Substitutions in a minibinder against a MoaD family protein

The target was a MoaD family protein from Halanaerobiales.

Target sequence: MALIVKFYSLFKINLKSPGVEYELEGETTISKLIKKLDQDFDGYFSQKLLESDGSIAPGSIILVNGHNVIHLEGLETKIDNQDTVTLFPPSAGG

Starting binder sequence: QRYIERLARYIRRYAKIIRKIRKKIRKAYEAGDKKIFKYLSDLIKLLRREFPYLENYIENLEEIRAQLKANPDDVSEDELDAFIAAALDGIENQ

Backbone model:
Amino acid sequence: MALIVKFYSLFKINLKSPGVEYELEGETTISKLIKKLDQDFDGYFSQKLLESDGSIAPGSIILVNGHNVIHLEGLETKIDNQDTVTLFPPSAGG
Amino acid sequence: QRYIERLARYIRRYAKIIRKIRKKIRKAYEAGDKKIFKYLSDLIKLLRREFPYLENYIENLEEIRAQLKANPDDVSEDELDAFIAAALDGIENQ
Repeated sequence: MALIVKFYSLFKINLKSPGVEYELEGETTISKLIKKLDQDFDGYFSQKLLESDGSIAPGSIILVNGHNVIHLEGLETKIDNQDTVTLFPPSAGG
Repeated sequence: QRYIERLARYIRRYAKIIRKIRKKIRKAYEAGDKKIFKYLSDLIKLLRREFPYLENYIENLEEIRAQLKANPDDVSEDELDAFIAAALDGIENQ
């Protein structure tokens, strides 16, 4: 049983990876997941997904089981094993 | 109250149209049909016209369309369909 994190678009291409799986010790949040991803990917995900004030970057898309977290509890949206988190980076303009 | 009801009918109408385009995209992808680019362009135009506040979804759809043209093996059907479903969810939960 694992939390599935899917990397789409430039995340998938640049990291040459479709995603990662984490076995959680219990319920966590999107905020904590991004910190875990930063540890594993040298700060790459917070750089792309968050503004400097810690809010979600306007062009990024974070889905929990297909639902954008901006329609849930944002970075405090709760996740656990067997959930799927999908990450799209902000696209470059144009 | 009447504004809310009118908005709900507007959203339901366009959600039905988007679901039809989603099905056409899925069928075209499975068949290797070049009409998929027309269907993606139709979807992008509709979103820009009727739901411009979904700019991050629109920009990502444009990037997915470009990737599908350049490197079709880099865009899975599941990635494309999940993204369209997420955009539809964003419309229906506004």

All structures and binding effects described here were predicted by computation, and none was measured in a laboratory.

Introducing Asn60Leu into the binder's third helix lowered predicted binding relative to the starting design, which remained the baseline. The asparagine had only grazed target Gly59, Ile61, Phe88, Pro89 and Ser91. Several of these are nonpolar and might seem to suit leucine, but the variant could not be placed reliably on the target, leaving the cause unclear.

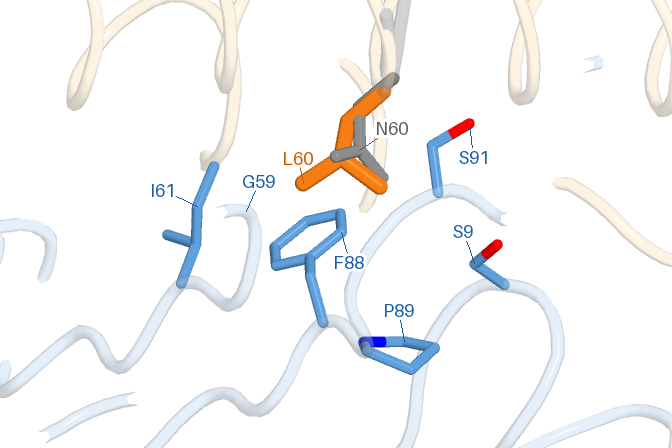
Asn60Leu near target Ile61, Phe88 and Pro89, with the old side chain gray, the new one orange and target residues blue. Each close-up shows one of several predicted models, with close polar atoms joined by dashes; a bond that most other predictions lack is treated as absent in the text.

As far as predicted binding went, Gly90Ser in the fourth helix was beneficial. Glycine, with no side chain, had scarcely reached target His71, whereas serine formed a hydrogen bond to it. A small hydroxyl group probably suited the polar imidazole ring. This variant became the baseline.

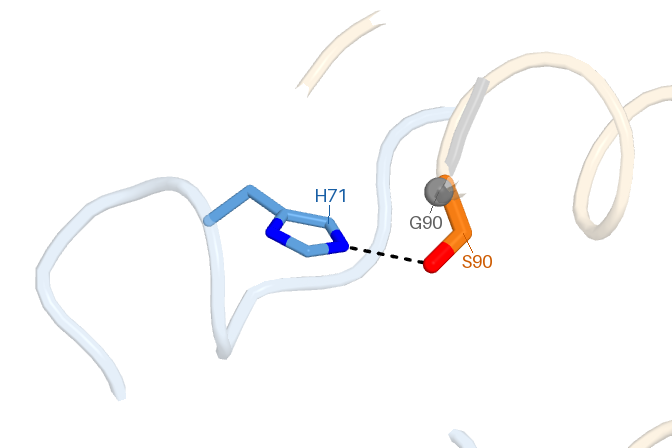
Gly90Ser beside target His71.

Predicted affinity following Glu79Phe, also in the fourth helix, turned out far lower. The glutamate had rested against target Tyr8, hydrogen-bonded to the backbone of Ser9 and formed a salt bridge with Lys12. Phenylalanine can supply neither polar interaction, which may explain why no dependable binding arrangement emerged.

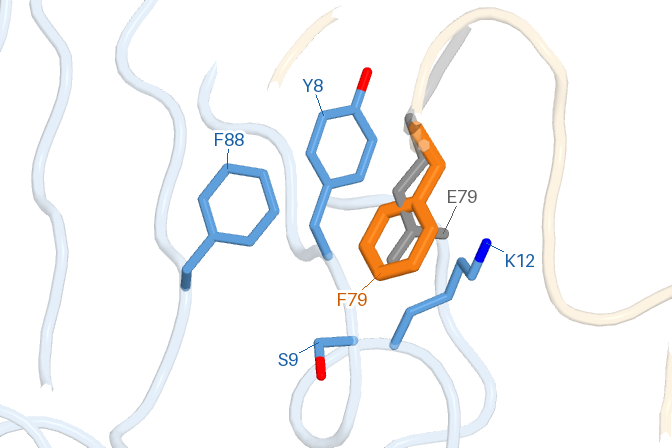
Glu79Phe overlaid on the earlier design's pose, with target Tyr8, Ser9, Lys12 and Phe88.

Ile64Leu in the third helix appeared to have little effect on modelled binding. Neither side chain kept a steady contact with the target, although binder Ser90 now also leaned against target His71. The baseline retained isoleucine.

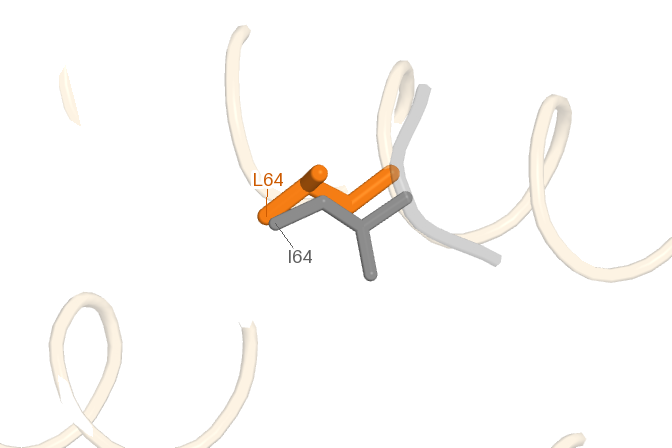
Ile64Leu, with no target residue close enough to draw.

Introducing Glu79Val sharply lowered predicted binding, and the position of the binder became uncertain. Valine is much smaller than phenylalanine, so bulk alone was an unlikely explanation for both results. The likelier cause was loss of the carboxylate that had engaged target Ser9 and Lys12, and glutamate stayed.

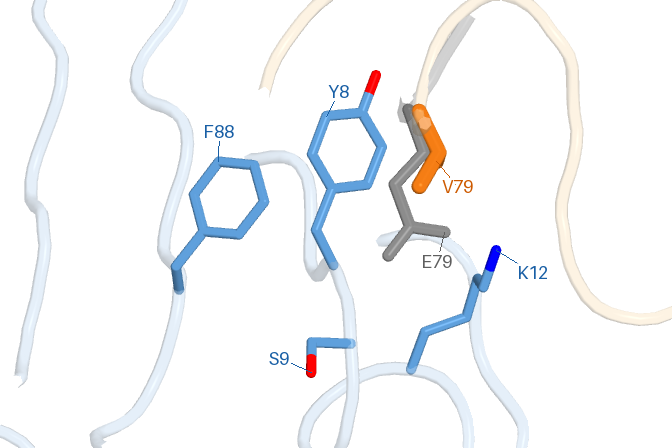
Glu79Val overlaid on the earlier design's pose, with target Tyr8, Ser9, Lys12 and Phe88.

For predicted binding, Phe83Leu in the fourth helix was highly beneficial. Phenylalanine had lain against target Ile61 and Phe88, and leucine kept only the Phe88 contact. The gains came along the third helix: binder Asn56 hydrogen-bonded to the backbone of target Ser60, binder Asn60 met target Phe88, and binder Glu63 met target Leu10. The smaller hydrophobic side chain may have let that helix settle closer. This variant became the baseline.

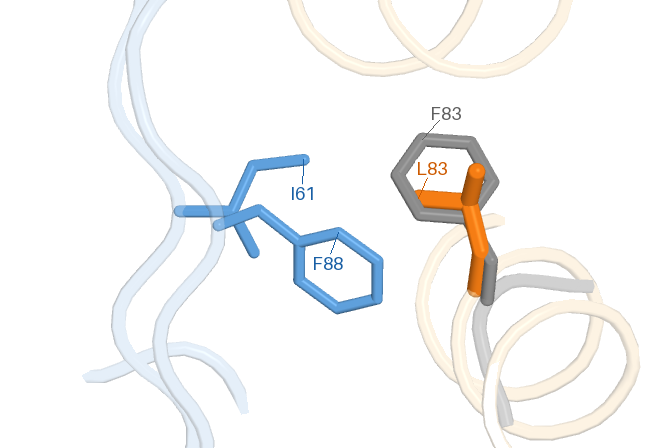
Phe83Leu beside target Ile61 and Phe88.

Computed affinity following Leu83Tyr turned out far lower. Leucine had nestled against target Phe88, but the tyrosine variant gave no trustworthy complex. Together with the phenylalanine result, this suggested that an aromatic ring was too bulky here, with the hydroxyl perhaps adding a cost for burial. Leucine was kept.

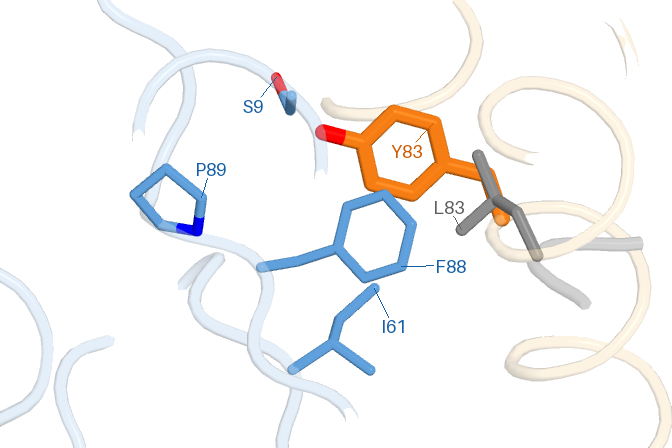
Leu83Tyr among target Ser9, Ile61, Phe88 and Pro89.

Arg13Lys + Asp74Leu appeared to improve modelled binding, and both entered the baseline. Binder position 13, in the first helix, had no lasting target contact with either side chain. At loop position 74, leucine preserved the backbone hydrogen bond to target Lys12 and the contact with target Ile13. Leucine may be a better neighbour for isoleucine than a charged aspartate, but the unchanged contacts did not explain the gain, and neither substitution was tested alone.

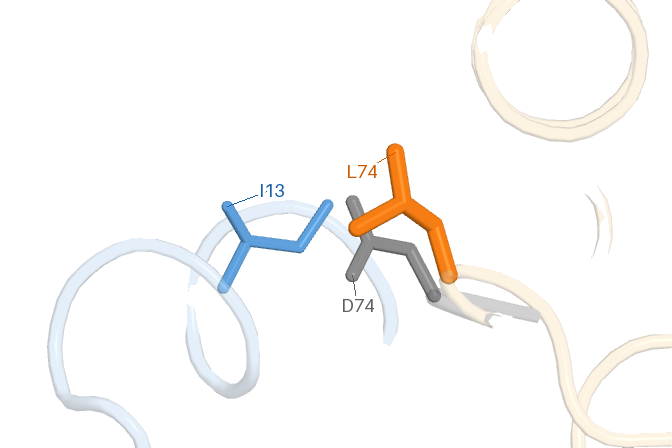
Asp74Leu beside target Ile13.

Introducing Asp89Thr into the fourth helix greatly lowered predicted binding, so it was dropped. Aspartate had hydrogen-bonded to target His67, which threonine hardly touched. The neutral, branched side chain was probably a poorer partner for that ring. Farther away, binder Glu59 lost its backbone hydrogen bond to target Ser91.

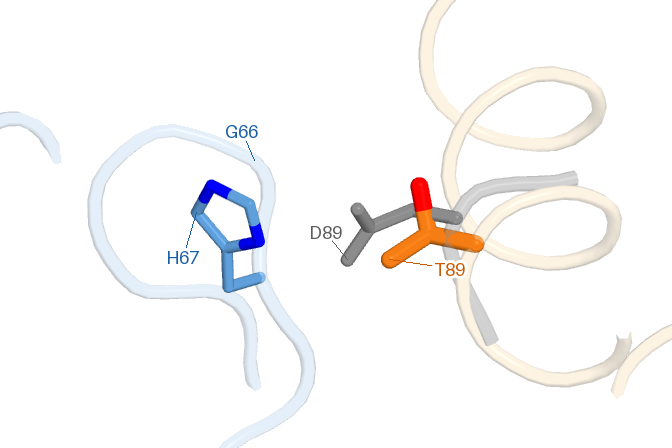
Asp89Thr beside target Gly66 and His67.

As far as computed binding went, Ala86Leu in the fourth helix was severely detrimental. Alanine's methyl group had sat against target Leu63, and with leucine the binder found no convincing placement. The helix probably ran too close to the target there to admit the larger group, and alanine remained.

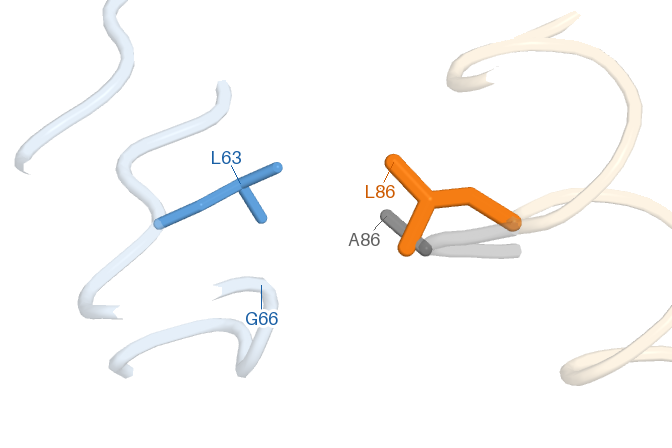
Ala86Leu beside target Leu63 and Gly66.

Predicted affinity following Ser90Val turned out far lower. Serine had both touched and hydrogen-bonded to target His71, while valine only brushed it, pointing again to the hydroxyl's value. The third helix also rearranged its contacts. Binder Glu59 exchanged its backbone bond to target Ser91 for other contacts with that residue, binder Asn60 left target Ile61 and bonded to Ser9, and binder Asn56 lost its bond to target Ser60. Serine was retained.

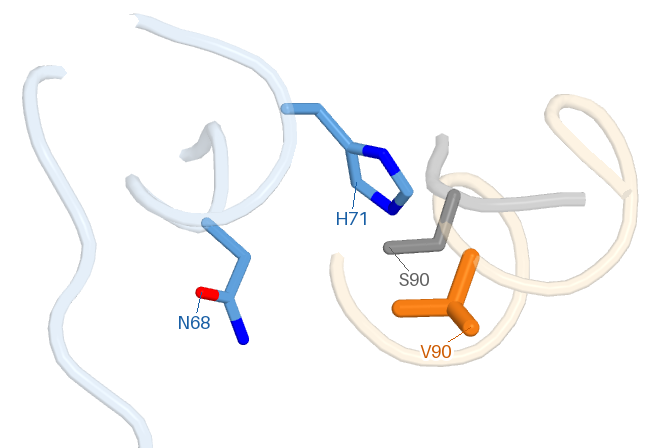
Ser90Val beside target Asn68 and His71.

Asn93Leu, near the end of the fourth helix, appeared to impair modelled binding and was not kept. Asparagine had made no persistent target contact, whereas leucine rested on target His71. The contacts did not explain the decline, but they showed that an added contact need not bring an improvement.

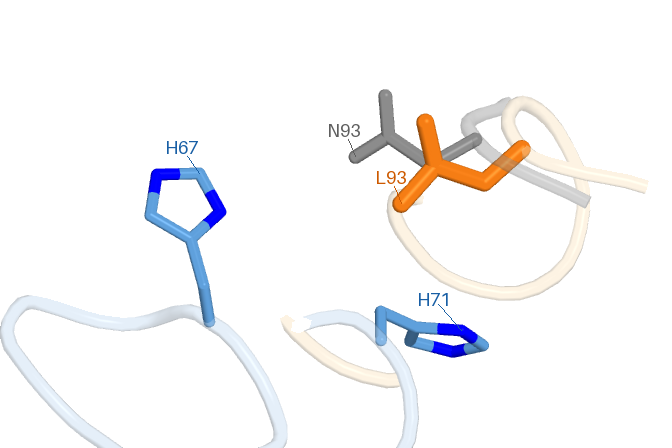
Asn93Leu beside target His67 and His71.

Introducing Ala82Phe into the fourth helix lowered predicted binding steeply. Alanine had been just within reach of target Tyr8 and Leu63. Phenylalanine pressed against Tyr8, but the backbone bond from binder Glu59 to target Ser91 disappeared. The large ring may have nudged the binder out of position, and the baseline kept alanine.

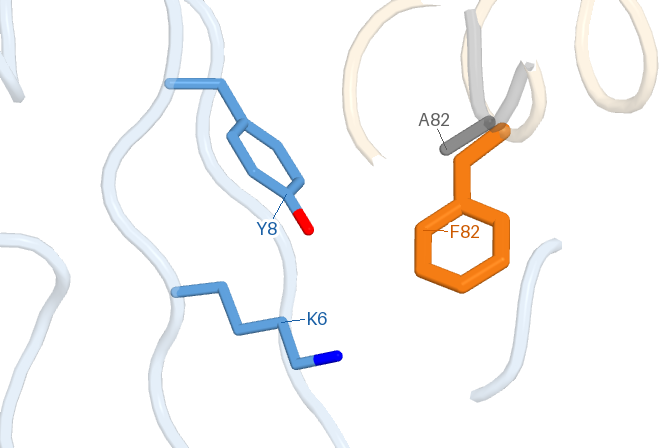
Ala82Phe beside target Lys6 and Tyr8.

In terms of predicted binding, Asp89Ser was strongly detrimental. Serine still hydrogen-bonded to target His67, although binder Glu59 again lost its backbone bond to target Ser91. Since serine and threonine both fared so poorly, aspartate's charge or geometry probably mattered beyond simply forming a hydrogen bond. Aspartate stayed.

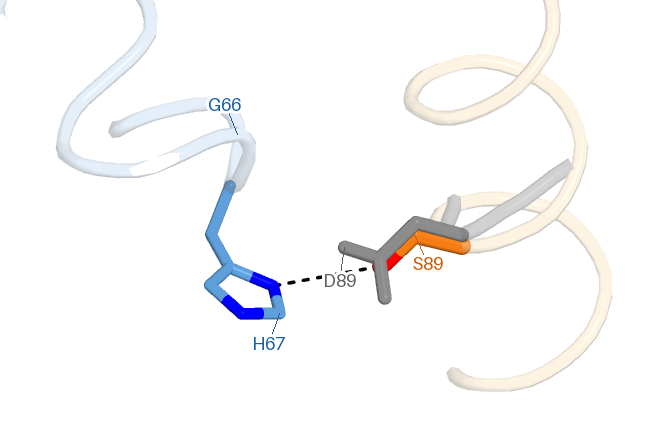
Asp89Ser beside target Gly66 and His67.

Computed affinity following Glu63Gln in the third helix turned out lower. Glutamate had lain against target Leu10 and Ser91, while glutamine kept only Leu10, and binder Glu59 lost its backbone bond to target Ser91. The two side chains are similar in size, so the negative charge may have contributed. The baseline was unchanged.

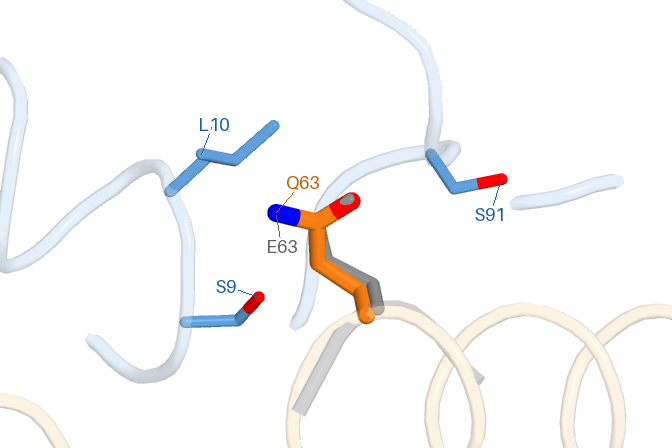
Glu63Gln among target Ser9, Leu10 and Ser91.

Glu59Leu in the third helix appeared to improve modelled binding. In place of the backbone hydrogen bond to target Ser91, leucine lay along Ser91, Ala92 and Gly93 in the target's tail. Binder Asn60 also gained a hydrogen bond to the backbone of target Pro89, and binder Glu62 reached target Gly93. A nonpolar side chain plausibly gave these small tail residues a surface to settle on. This variant became the baseline.

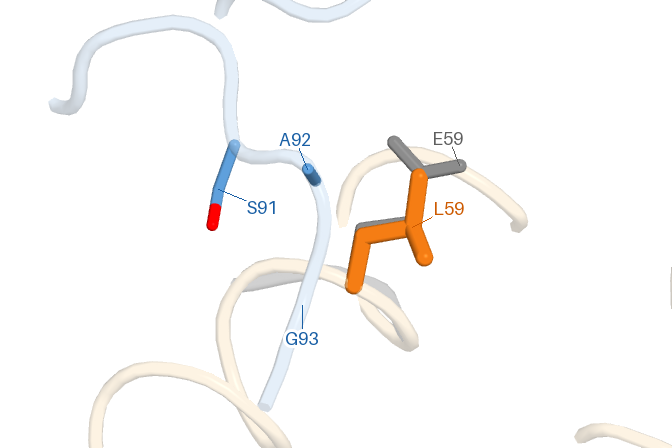
Glu59Leu beside target Ser91, Ala92 and Gly93.

Introducing Asn93His left predicted binding essentially intact. In this baseline the asparagine already touched target His71, and histidine did the same. The ring seemed to add nothing and was not carried forward.

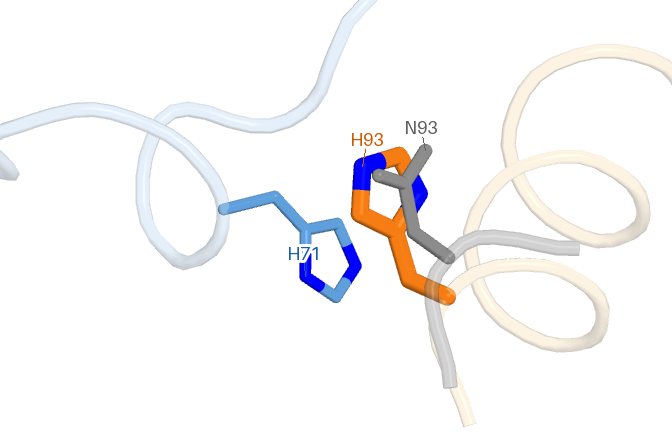
Asn93His beside target His71.

As far as predicted binding went, Gln67His in the third helix was very detrimental. Glutamine had hydrogen-bonded to target Ser9 while lying against target Ile13, and the variant could not be positioned with any certainty. A shorter, stiffer histidine may have been unable to do both jobs, and glutamine remained.

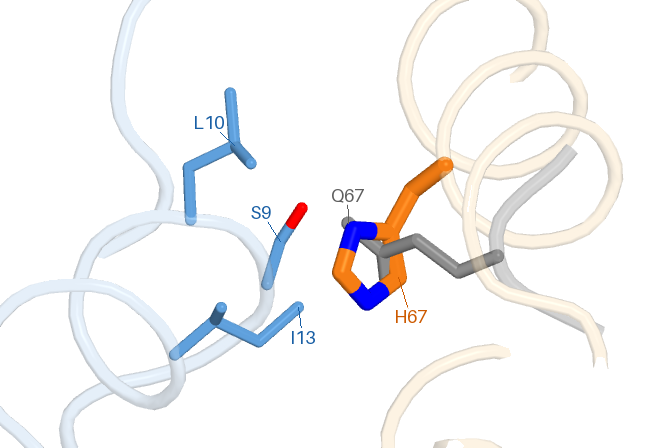
Gln67His overlaid on the earlier design's pose, with target Ser9, Leu10 and Ile13.

The best design overall carried Arg13Lys + Glu59Leu + Asp74Leu + Phe83Leu + Gly90Ser. It was predicted to bind far better than the starting design, with a confidently modelled interface.

Final binder sequence: QRYIERLARYIRKYAKIIRKIRKKIRKAYEAGDKKIFKYLSDLIKLLRREFPYLENYILNLEEIRAQLKANPDLVSEDELDALIAAALDSIENQ

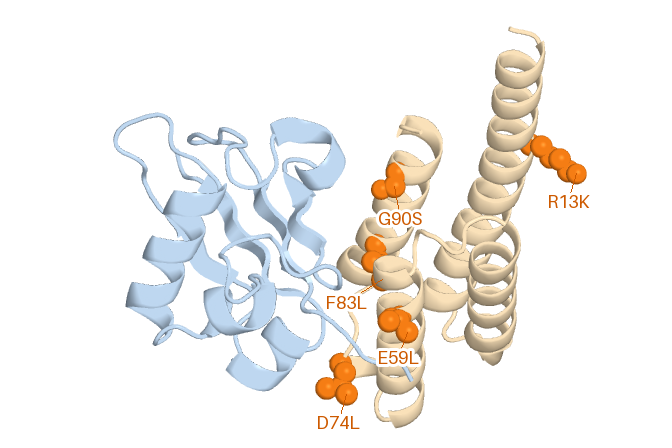
The whole final complex, with the target pale blue, the binder pale orange and side chains that differ from the start as orange spheres.

Against this target, the predictions favored an interface carried by the binder's third and fourth helices. On the fourth, they favored specific polar partners: Glu79 for target Tyr8, Ser9 and Lys12, Asp89 for target His67, and Ser90 for target His71. Between these, modest nonpolar side chains did best, namely Ala82, Leu83 against target Phe88, and Ala86 against target Leu63.

On the third helix, the predictions favored leucine at 59 for the target's tail, asparagine at 60 for target Ile61, Phe88 and Pro89, glutamate at 63 for target Leu10, and glutamine at 67 for target Ser9 and Ile13. Binder Asn56, Tyr57 and Glu62 also made contacts but were never varied, while Leu74 in the loop was favored only as tested, together with binder Lys13. The substitutions to avoid, by these predictions, were aromatic rings at binder positions 82 and 83, leucine at 60, 86 or 93, histidine at 67, and removal of the acid at 63, 79 or 89 or the hydroxyl at 90.